The starting design is a nanobody (VHH) modelled against a bacterial RidA family protein. All structures and binding effects described here are computed predictions, not experimental measurements.

Target sequence: MSDDIQRYPSSLPFPFSRAVRAGGFLFLSGQVPMSPSGEVVRGDIQTQTEAVMARIGETLESCGARFDQLVKVTVWLSDMAHFAGFNEVYQRHVQGALPVRSTVTAGLALGVDVEVEVQAWVGEG

Starting nanobody: EVQLVESGGGLVQPGRSLTLSCAASGFIFKILLMTWYRQAPGKQRELVAFISDEGIMYADSVKGRFTISRDNAKNSIYLQMNSLRPEDTALYYCAALIELPDPKSRIRVYWGQGTQVTVSS

In silico complex, binder last:
Amino acid sequence: MSDDIQRYPSSLPFPFSRAVRAGGFLFLSGQVPMSPSGEVVRGDIQTQTEAVMARIGETLESCGARFDQLVKVTVWLSDMAHFAGFNEVYQRHVQGALPVRSTVTAGLALGVDVEVEVQAWVGEG
Amino acid sequence: EVQLVESGGGLVQPGRSLTLSCAASGFIFKILLMTWYRQAPGKQRELVAFISDEGIMYADSVKGRFTISRDNAKNSIYLQMNSLRPEDTALYYCAALIELPDPKSRIRVYWGQGTQVTVSS
């Protein structure tokens, strides 16, 4: 078993990794609604959540992982009124293999309404 | 349209200094943050220095030798690189998170083309 820590650099100008692999787990930085070109995505909570889940999916794929390997999800919403709209989109992306989840309210940067952080089990390799 | 342009790179001897600049041009409402990265051949891109209204951060490898500063009136940042070493040889990029003057919610990441710094005796 390797004890190495693998860091996947961010494509954004923030001072943190997009993902870190250690101990058989993959840790992703929290994702906010941004397009692939790096523009903040505005709109209703469904539109923002689609952007977040797309970024998570792309990062997982680039790290050799899939949504069905998620074990833990943390969700921050600007207002709990967004809970149903968030779940509508989230459930389409996370099917059958449901991770544990916390969902809370918080003030979010950049005027967005959602941020999602995930951890995945990727095992050795 | 917004563009970031780096300048100030070059070939210098170890122990010498260089100042890099990165200027943002175009219609800009506000620059929220700016970052210097570097990438040596065959290596991953490394964050060198970061500046925002909330503070400044440096990579450990450059602390005490490099200083980041900005001139908000010129939409520019600078990287003063002192006591240069061969391991500082890299292509240096700037990046920024910029709010456009369109509706205030348009915020986007921009990258520069890079400027080469080569430190050799």
């Amino acid at each position: 078993m390797s004890d190495d820590i693998q860091r996947y650099p961010s494509s954004l100008p923030f001072p943190f990794s997009r993902a870190v692999r250690a101990g058989g787990f993959l840790f992703l930085s929290g994702q906010v609604p941004m397009s692939p070109s790096g523009e903040v995505v505005r709109g209703d909570i469904q539109t923002q959540t689609e952007a977040v889940m797309a970024r998570i999916g792309e990062t997982l794929e680039s790290c050799g992982a899939r949504f069905d390997q998620l074990v833990k999800v943390t969700v921050w919403l600007s207002d709990m009124a967004h809970f149903a709209g968030f779940n509508e989109v989230y459930q389409r992306h996370v099917q059958g293999a449901l991770p544990v989840r916390s969902t809370v309210t918080a003030g979010l940067a950049l005027g967005v309404d959602v941020e999602v952080e995930v951890q995945a089990w990727v095992g050795e390799g | 349209e917004v563009q970031l342009v780096e300048s100030g790179g070059g070939l210098v001897q170890p122990g010498r200094s260089l100042t890099l600049s990165c200027a943002a041009s175009g219609f800009i409402f506000k620059i929220l943050l700016m970052t210097w990265y570097r990438q040596a051949p065959g290596k991953q891109r490394e964050l060198v220095a970061f500046i925002s209204d909330e503070g400044i951060m440096y990579a450990d490898s450059v602390k005490g030798r490099f200083t980041i500063s900005r001139d908000n009136a010129k939409n520019s940042i600078y990287l003063q690189m002192n006591s240069l070493r061969p391991e500082d040889t890299a292509l240096y990029y700037c990046a920024a998170l910029i709010e456009l003057p369109d509706p205030k919610s348009r915020i986007r990441v921009y990258w520069g083309q890079g400027t080469q710094v080569t430190v050799s005796s």

Residues are numbered sequentially along each chain, without an antibody numbering scheme, and all mutations are in the binder.

The nanobody sits mainly on two target loops. Around the first, binder L33, Y37, L47, F50, M57 and L97 enclose the nonpolar rings of target P13, F14 and P15, while binder T35, Y37 and R45 hydrogen-bond to the loop's backbone. CDR3 runs along the second loop, where binder I107 and V109 pair backbone to backbone with target V40 and G38, and binder R106 forms a salt bridge with target E39. This design is the first running best.

## Variant 1: positions 35 and 107

T to W at position 35, with I to N at position 107, is strongly disfavored by the calculation. Binder T35 had hydrogen-bonded to the backbone of target P13, and binder I107 had rested on target V40. The variant has no reliable pose. Tryptophan may crowd the first site, or polar asparagine may suit the second poorly.

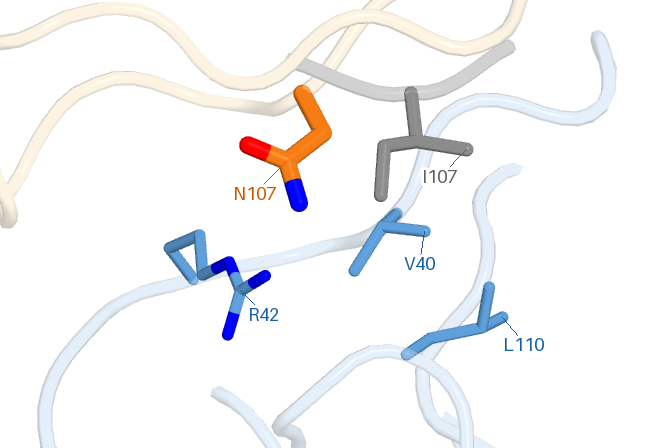
I to N at position 107, with the old side chain gray, the new one orange, and target V40, R42 and L110 blue. Each close-up shows one of several predicted models, with close polar atoms joined by dashes; some don't hold up in repeat predictions, and the text doesn't count them.

## Variant 2: positions 96 and 106

With A to Y at position 96 and R to A at position 106, the modelled interface deteriorates sharply. Alanine cannot keep the salt bridge to target E39, and tyrosine adds bulk where binder A96 only grazed target P13. No dependable arrangement emerges to show which matters.

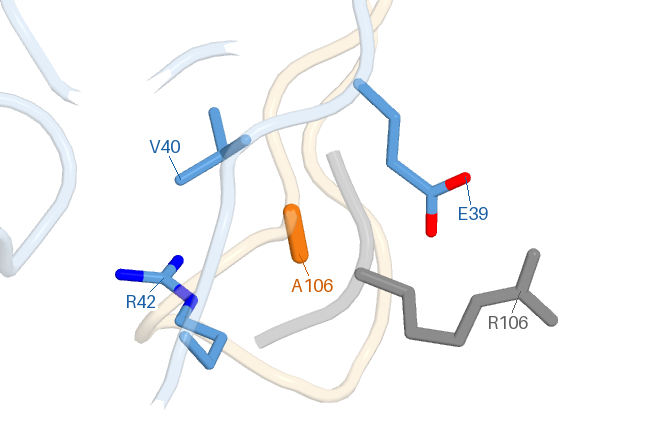
R to A at position 106, with the variant laid onto the earlier pose, near target E39, V40 and R42.

## Variant 3: positions 33 and 105

L to I at position 33 plus S to G at position 105 is expected to hurt. Binder L33 lay against target P13 and F14, and binder S105 against target R42. Isoleucine branches closer to the backbone and may fit the rings less well, but the pose is uncertain and the mutations are not separated.

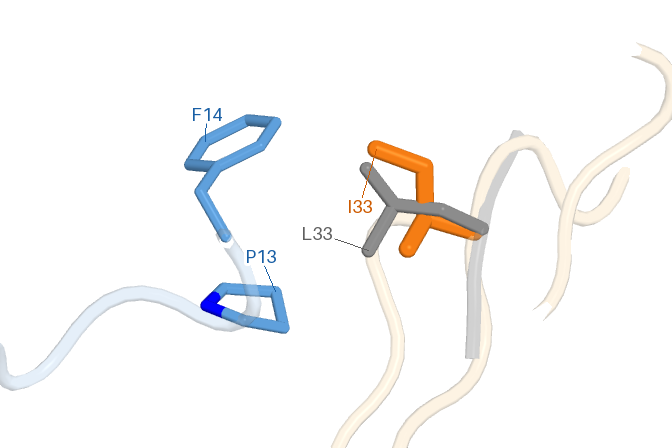
L to I at position 33, beside target P13 and F14.

## Variant 4: position 50

F to Y at position 50 makes the modelled interaction much weaker. Binder F50 had pressed against target P15, and the variant cannot be placed reliably. Only a hydroxyl is added, which suggests that this site lacks the room or a polar partner for it.

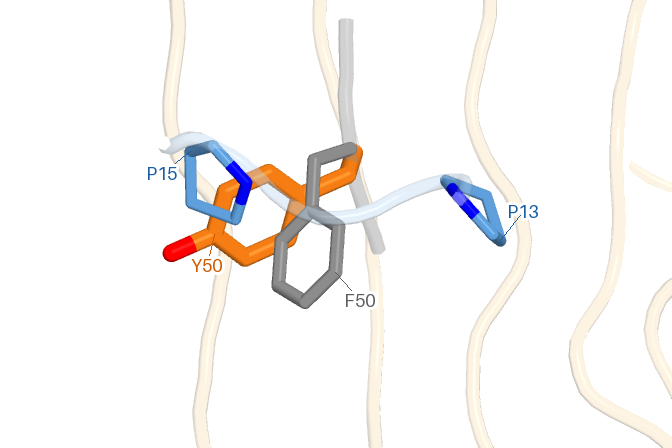
F to Y at position 50, beside target P13 and P15.

## Variant 5: positions 33 and 108

L to V at position 33, with R to K at position 108, is favored by the calculation. The smaller valine still meets target P13 and F14, and binder F50 now reaches that F14 too. Lysine keeps a positive charge beside target E39 and adds contact with target S37. Either loop may be better seated. Both mutations carry forward into the new running best.

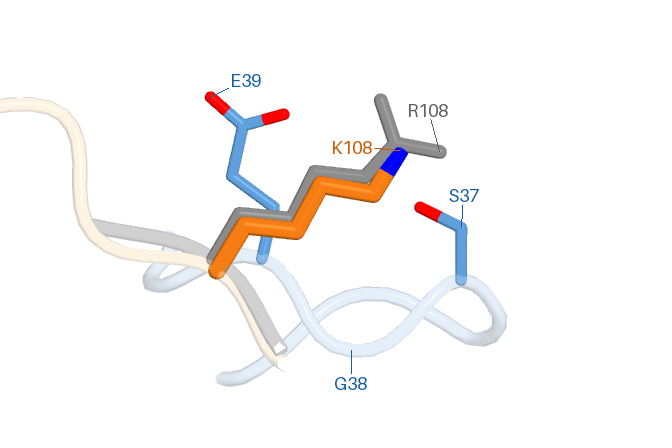
R to K at position 108, beside target S37, G38 and E39.

## Variant 6: positions 33 and 107

V to L at position 33 and I to W at position 107 greatly weaken the modelled interaction. Leucine restores the starting residue beside target P13 and F14, while tryptophan replaces a compact contact with target V40. The large ring may disturb the backbone pairing there, though no trustworthy pose confirms this.

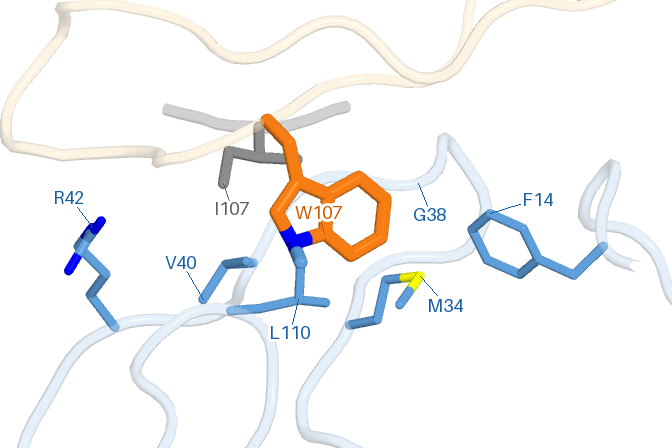
I to W at position 107, among target F14, M34, G38, V40, R42 and L110.

## Variant 7: positions 95 and 105

With A to V at position 95 and S to G at position 105, the modelled interface improves. Valine rests against target P13, which alanine hardly reached, plausibly filling a gap. Glycine keeps the hydrogen bond to target R42, since that bond uses the binder's backbone.

Elsewhere, binder F50 gains contact with target P13, and binder R45 and W111 gain hydrogen bonds to the backbone of target P9 and S11, respectively. Neither mutation can be credited alone, and both join the running best.

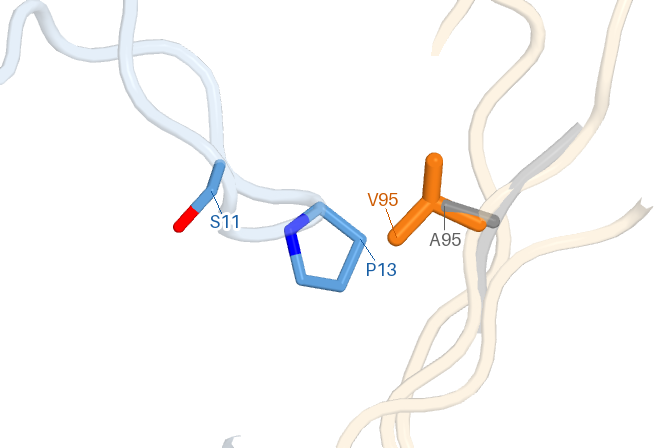
A to V at position 95, beside target S11 and P13.

## Variant 8: position 109

V to Y at position 109 is expected to hurt badly. Binder V109 had nestled against target P13 and G38 while pairing with the glycine's backbone. The variant finds no settled pose, probably because an aromatic ring is too large for this spot between the loops.

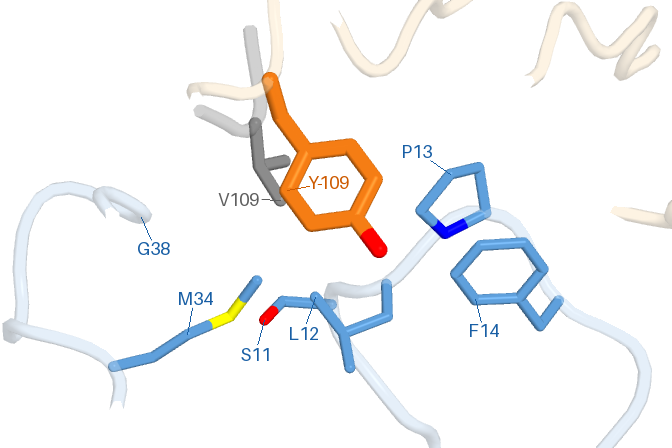
V to Y at position 109, among target S11, L12, P13, F14, M34 and G38.

## Variant 9: positions 33 and 108

The calculation strongly disfavors V to F at position 33 combined with K to R at position 108. Valine had fitted against target P13 and F14, and lysine against target S37 and E39. The new contacts are uncertain. Arginine merely restores the starting residue, so crowding by phenylalanine is a plausible but unproven cause.

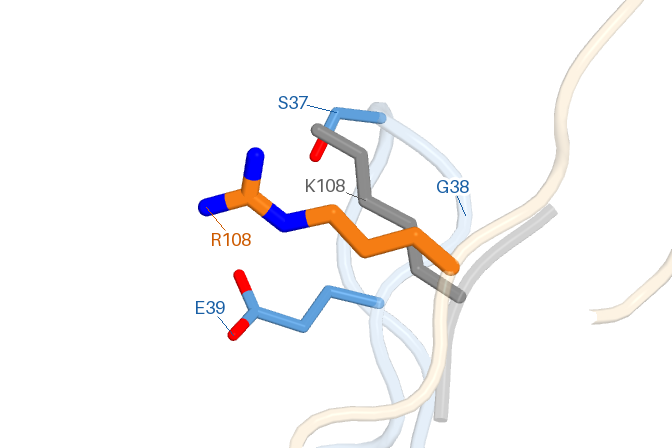
K to R at position 108, beside target S37, G38 and E39.

## Variant 10: positions 106 and 108

After R to N at position 106 and K to L at position 108, the modelled interaction gets far weaker. Both old side chains were positive and touched target E39, arginine through a salt bridge. Leaving that acid without either partner may explain why no convincing pose remains.

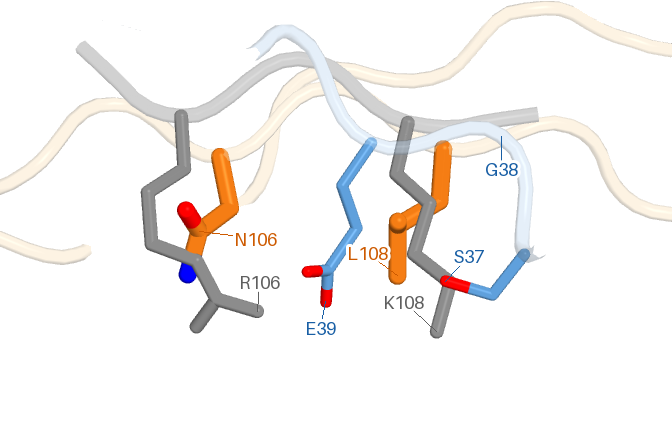
K to L at position 108 and R to N at position 106, near target S37, G38 and E39.

## Variant 11: positions 35 and 109

T to I at position 35, with V to L at position 109, makes the modelled interface deteriorate severely. Isoleucine lacks the hydroxyl that bonded to the backbone of target P13, and leucine adds bulk beside the same proline. Either could be responsible, and the binder's placement is unresolved.

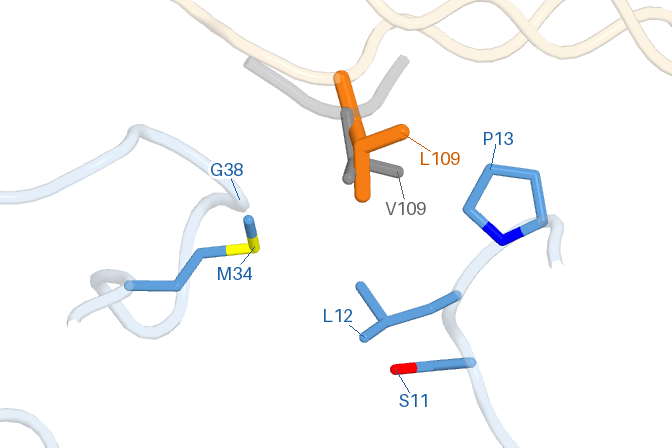
V to L at position 109, among target S11, L12, P13, M34 and G38.

## Variant 12: positions 107 and 108

I to M at position 107 plus K to T at position 108 is heavily disfavored by the calculation. Methionine retains the backbone pairing with target V40 and the contacts with target V40 and L110. Threonine touches target E39 but loses target S37, and binder G105 loses its hydrogen bond to target R42. These modest changes only partly explain so large an effect.

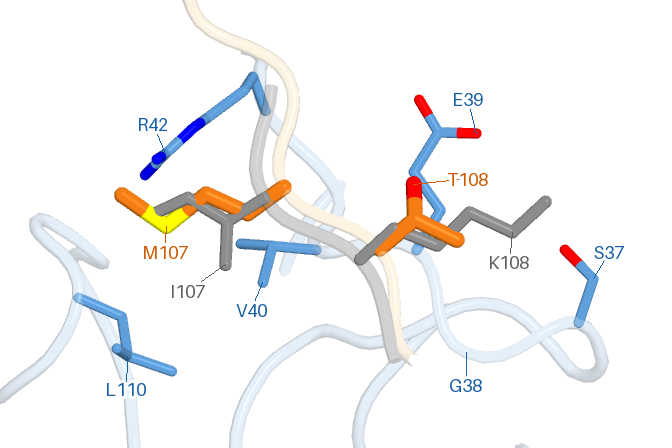
I to M at position 107 and K to T at position 108, near target S37, E39, V40, R42 and L110.

## Variant 13: position 34

M to A at position 34 strengthens the modelled interaction. The binder's methionine had no consistent target contact, and alanine only brushes target P13, while binder R45 loses its hydrogen bond to target P9. The contacts do not explain the gain, which may come from repacking within the nanobody. Alanine is kept in the running best.

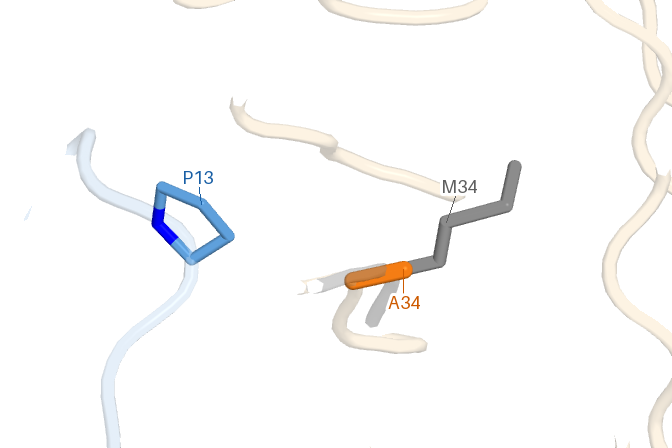
M to A at binder position 34, near target P13.

## Variant 14: positions 108 and 109

K to G at position 108, with V to T at position 109, is expected to hurt greatly. Glycine gives up target S37 and scarcely reaches target E39. Threonine keeps the backbone pairing with target G38 and adds a hydrogen bond there, but leans on target L12 and G38 instead of P13. The added bond apparently cannot offset the lost packing and charge.

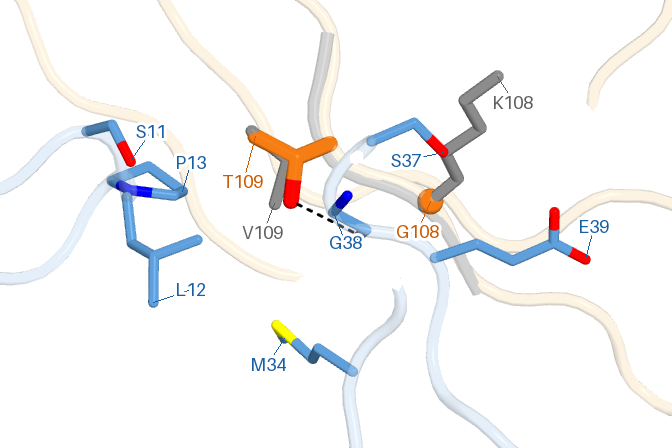
V to T at position 109 and K to G at position 108, near target L12, P13, S37, G38 and E39.

## Variant 15: position 109

With V to E at position 109, the modelled interaction becomes much weaker. A compact nonpolar contact with target P13 gives way to a longer, charged side chain, and no clear pose results. Burying a carboxylate against proline is likely to be costly.

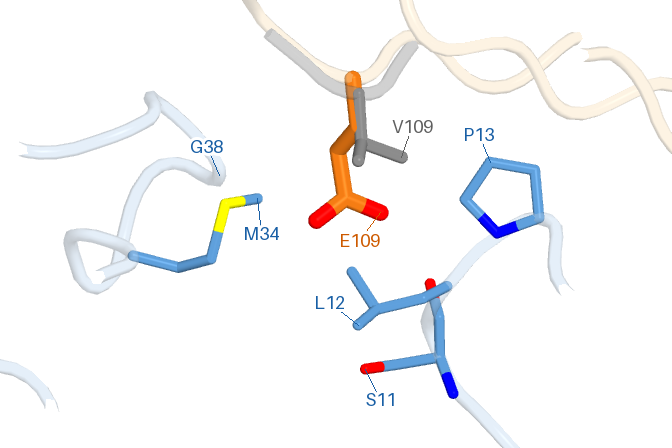
V to E at position 109, among target S11, L12, P13, M34 and G38.

## Variant 16: position 106

R to Y at position 106 leaves the modelled interaction essentially unchanged. Tyrosine lies against target E39 in place of the salt bridge, so that bridge seems replaceable, at least with binder K108 nearby. The running best keeps arginine.

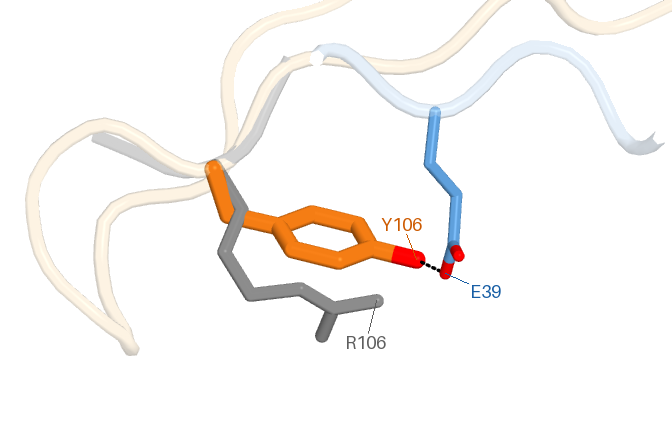
R to Y at position 106, beside target E39.

## Variant 17: positions 96 and 105

A to R at position 96 and G to A at position 105 are together disfavored by the calculation. Before and after, these positions only skim target P13 and R42, respectively, so the contacts offer no explanation.

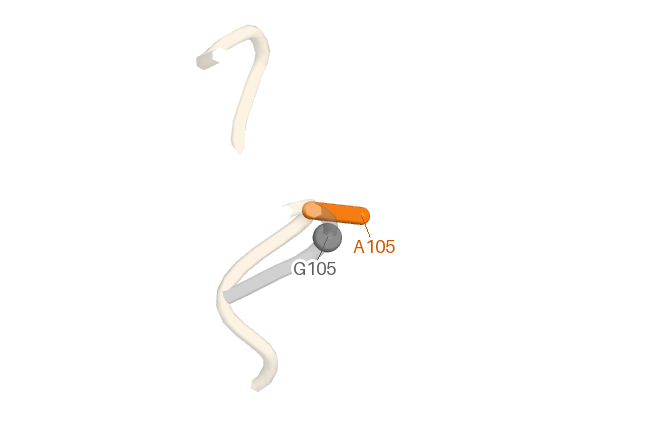
G to A at position 105, with no target residue close enough to draw.

## Variant 18: positions 33 and 34

With V to L at position 33 and A to M at position 34, the modelled interface deteriorates. Both restore starting residues. Leucine still touches target P13 and F14, but binder F50 loses both, and methionine makes no lasting target contact. Binder R45 and V109 gain contacts with target P9, S11 and L12, apparently without compensating.

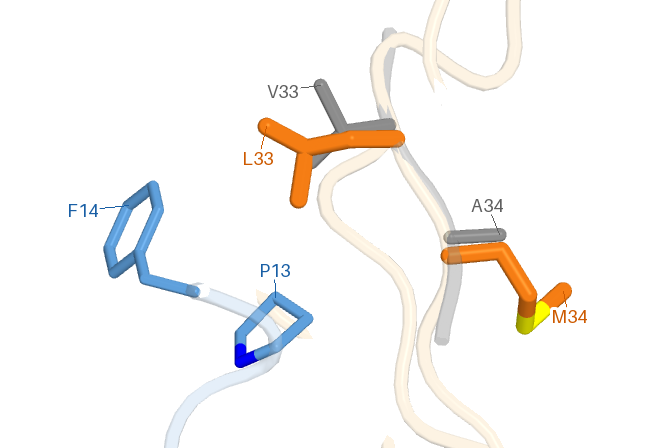
V to L at position 33 and A to M at position 34, beside target P13 and F14.

## The overall best

Variant 13 is the overall best, and the calculation strongly favors it over the start. It carries L to V at position 33, M to A at position 34, A to V at position 95, S to G at position 105 and R to K at position 108.

Final nanobody: EVQLVESGGGLVQPGRSLTLSCAASGFIFKILVATWYRQAPGKQRELVAFISDEGIMYADSVKGRFTISRDNAKNSIYLQMNSLRPEDTALYYCVALIELPDPKGRIKVYWGQGTQVTVSS

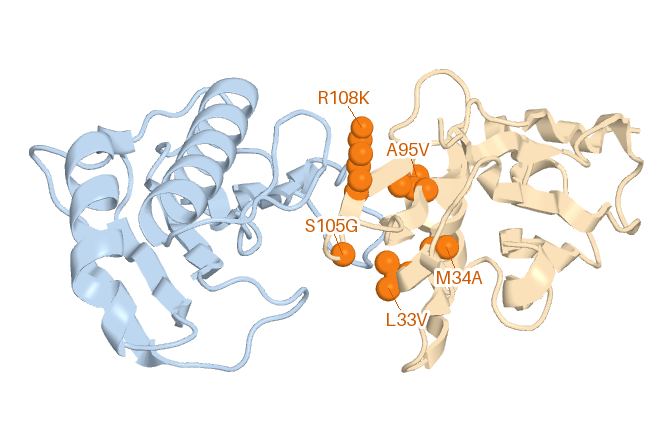
The final complex, with the target pale blue, the binder pale orange and side chains that differ from the start as orange spheres.

## What this target wants

The predictions favor a close, nonpolar fit around target P13, F14 and P15, with valine at binder positions 33, 95 and 109, phenylalanine at 50 and a small alanine at 34. The valines at 33 and 95 each arrived with another mutation, so their individual value is less certain. Binder T35, Y37, Q44, R45 and W111 supply hydrogen bonds to the target backbone in and just before this loop.

Along the second loop, the favored design pairs binder I107 and V109 with the backbone of target V40 and G38, and sets binder K108 beside target S37 and E39. Binder position 106 accepts arginine or tyrosine, and 105 accepts glycine.

The clearest things to avoid are tyrosine at binder position 50 and tyrosine or glutamate at 109. More tentatively, the paired mutations argue against extra bulk at 33 or 96, replacing binder T35 or I107, and removing the positive charge at 108.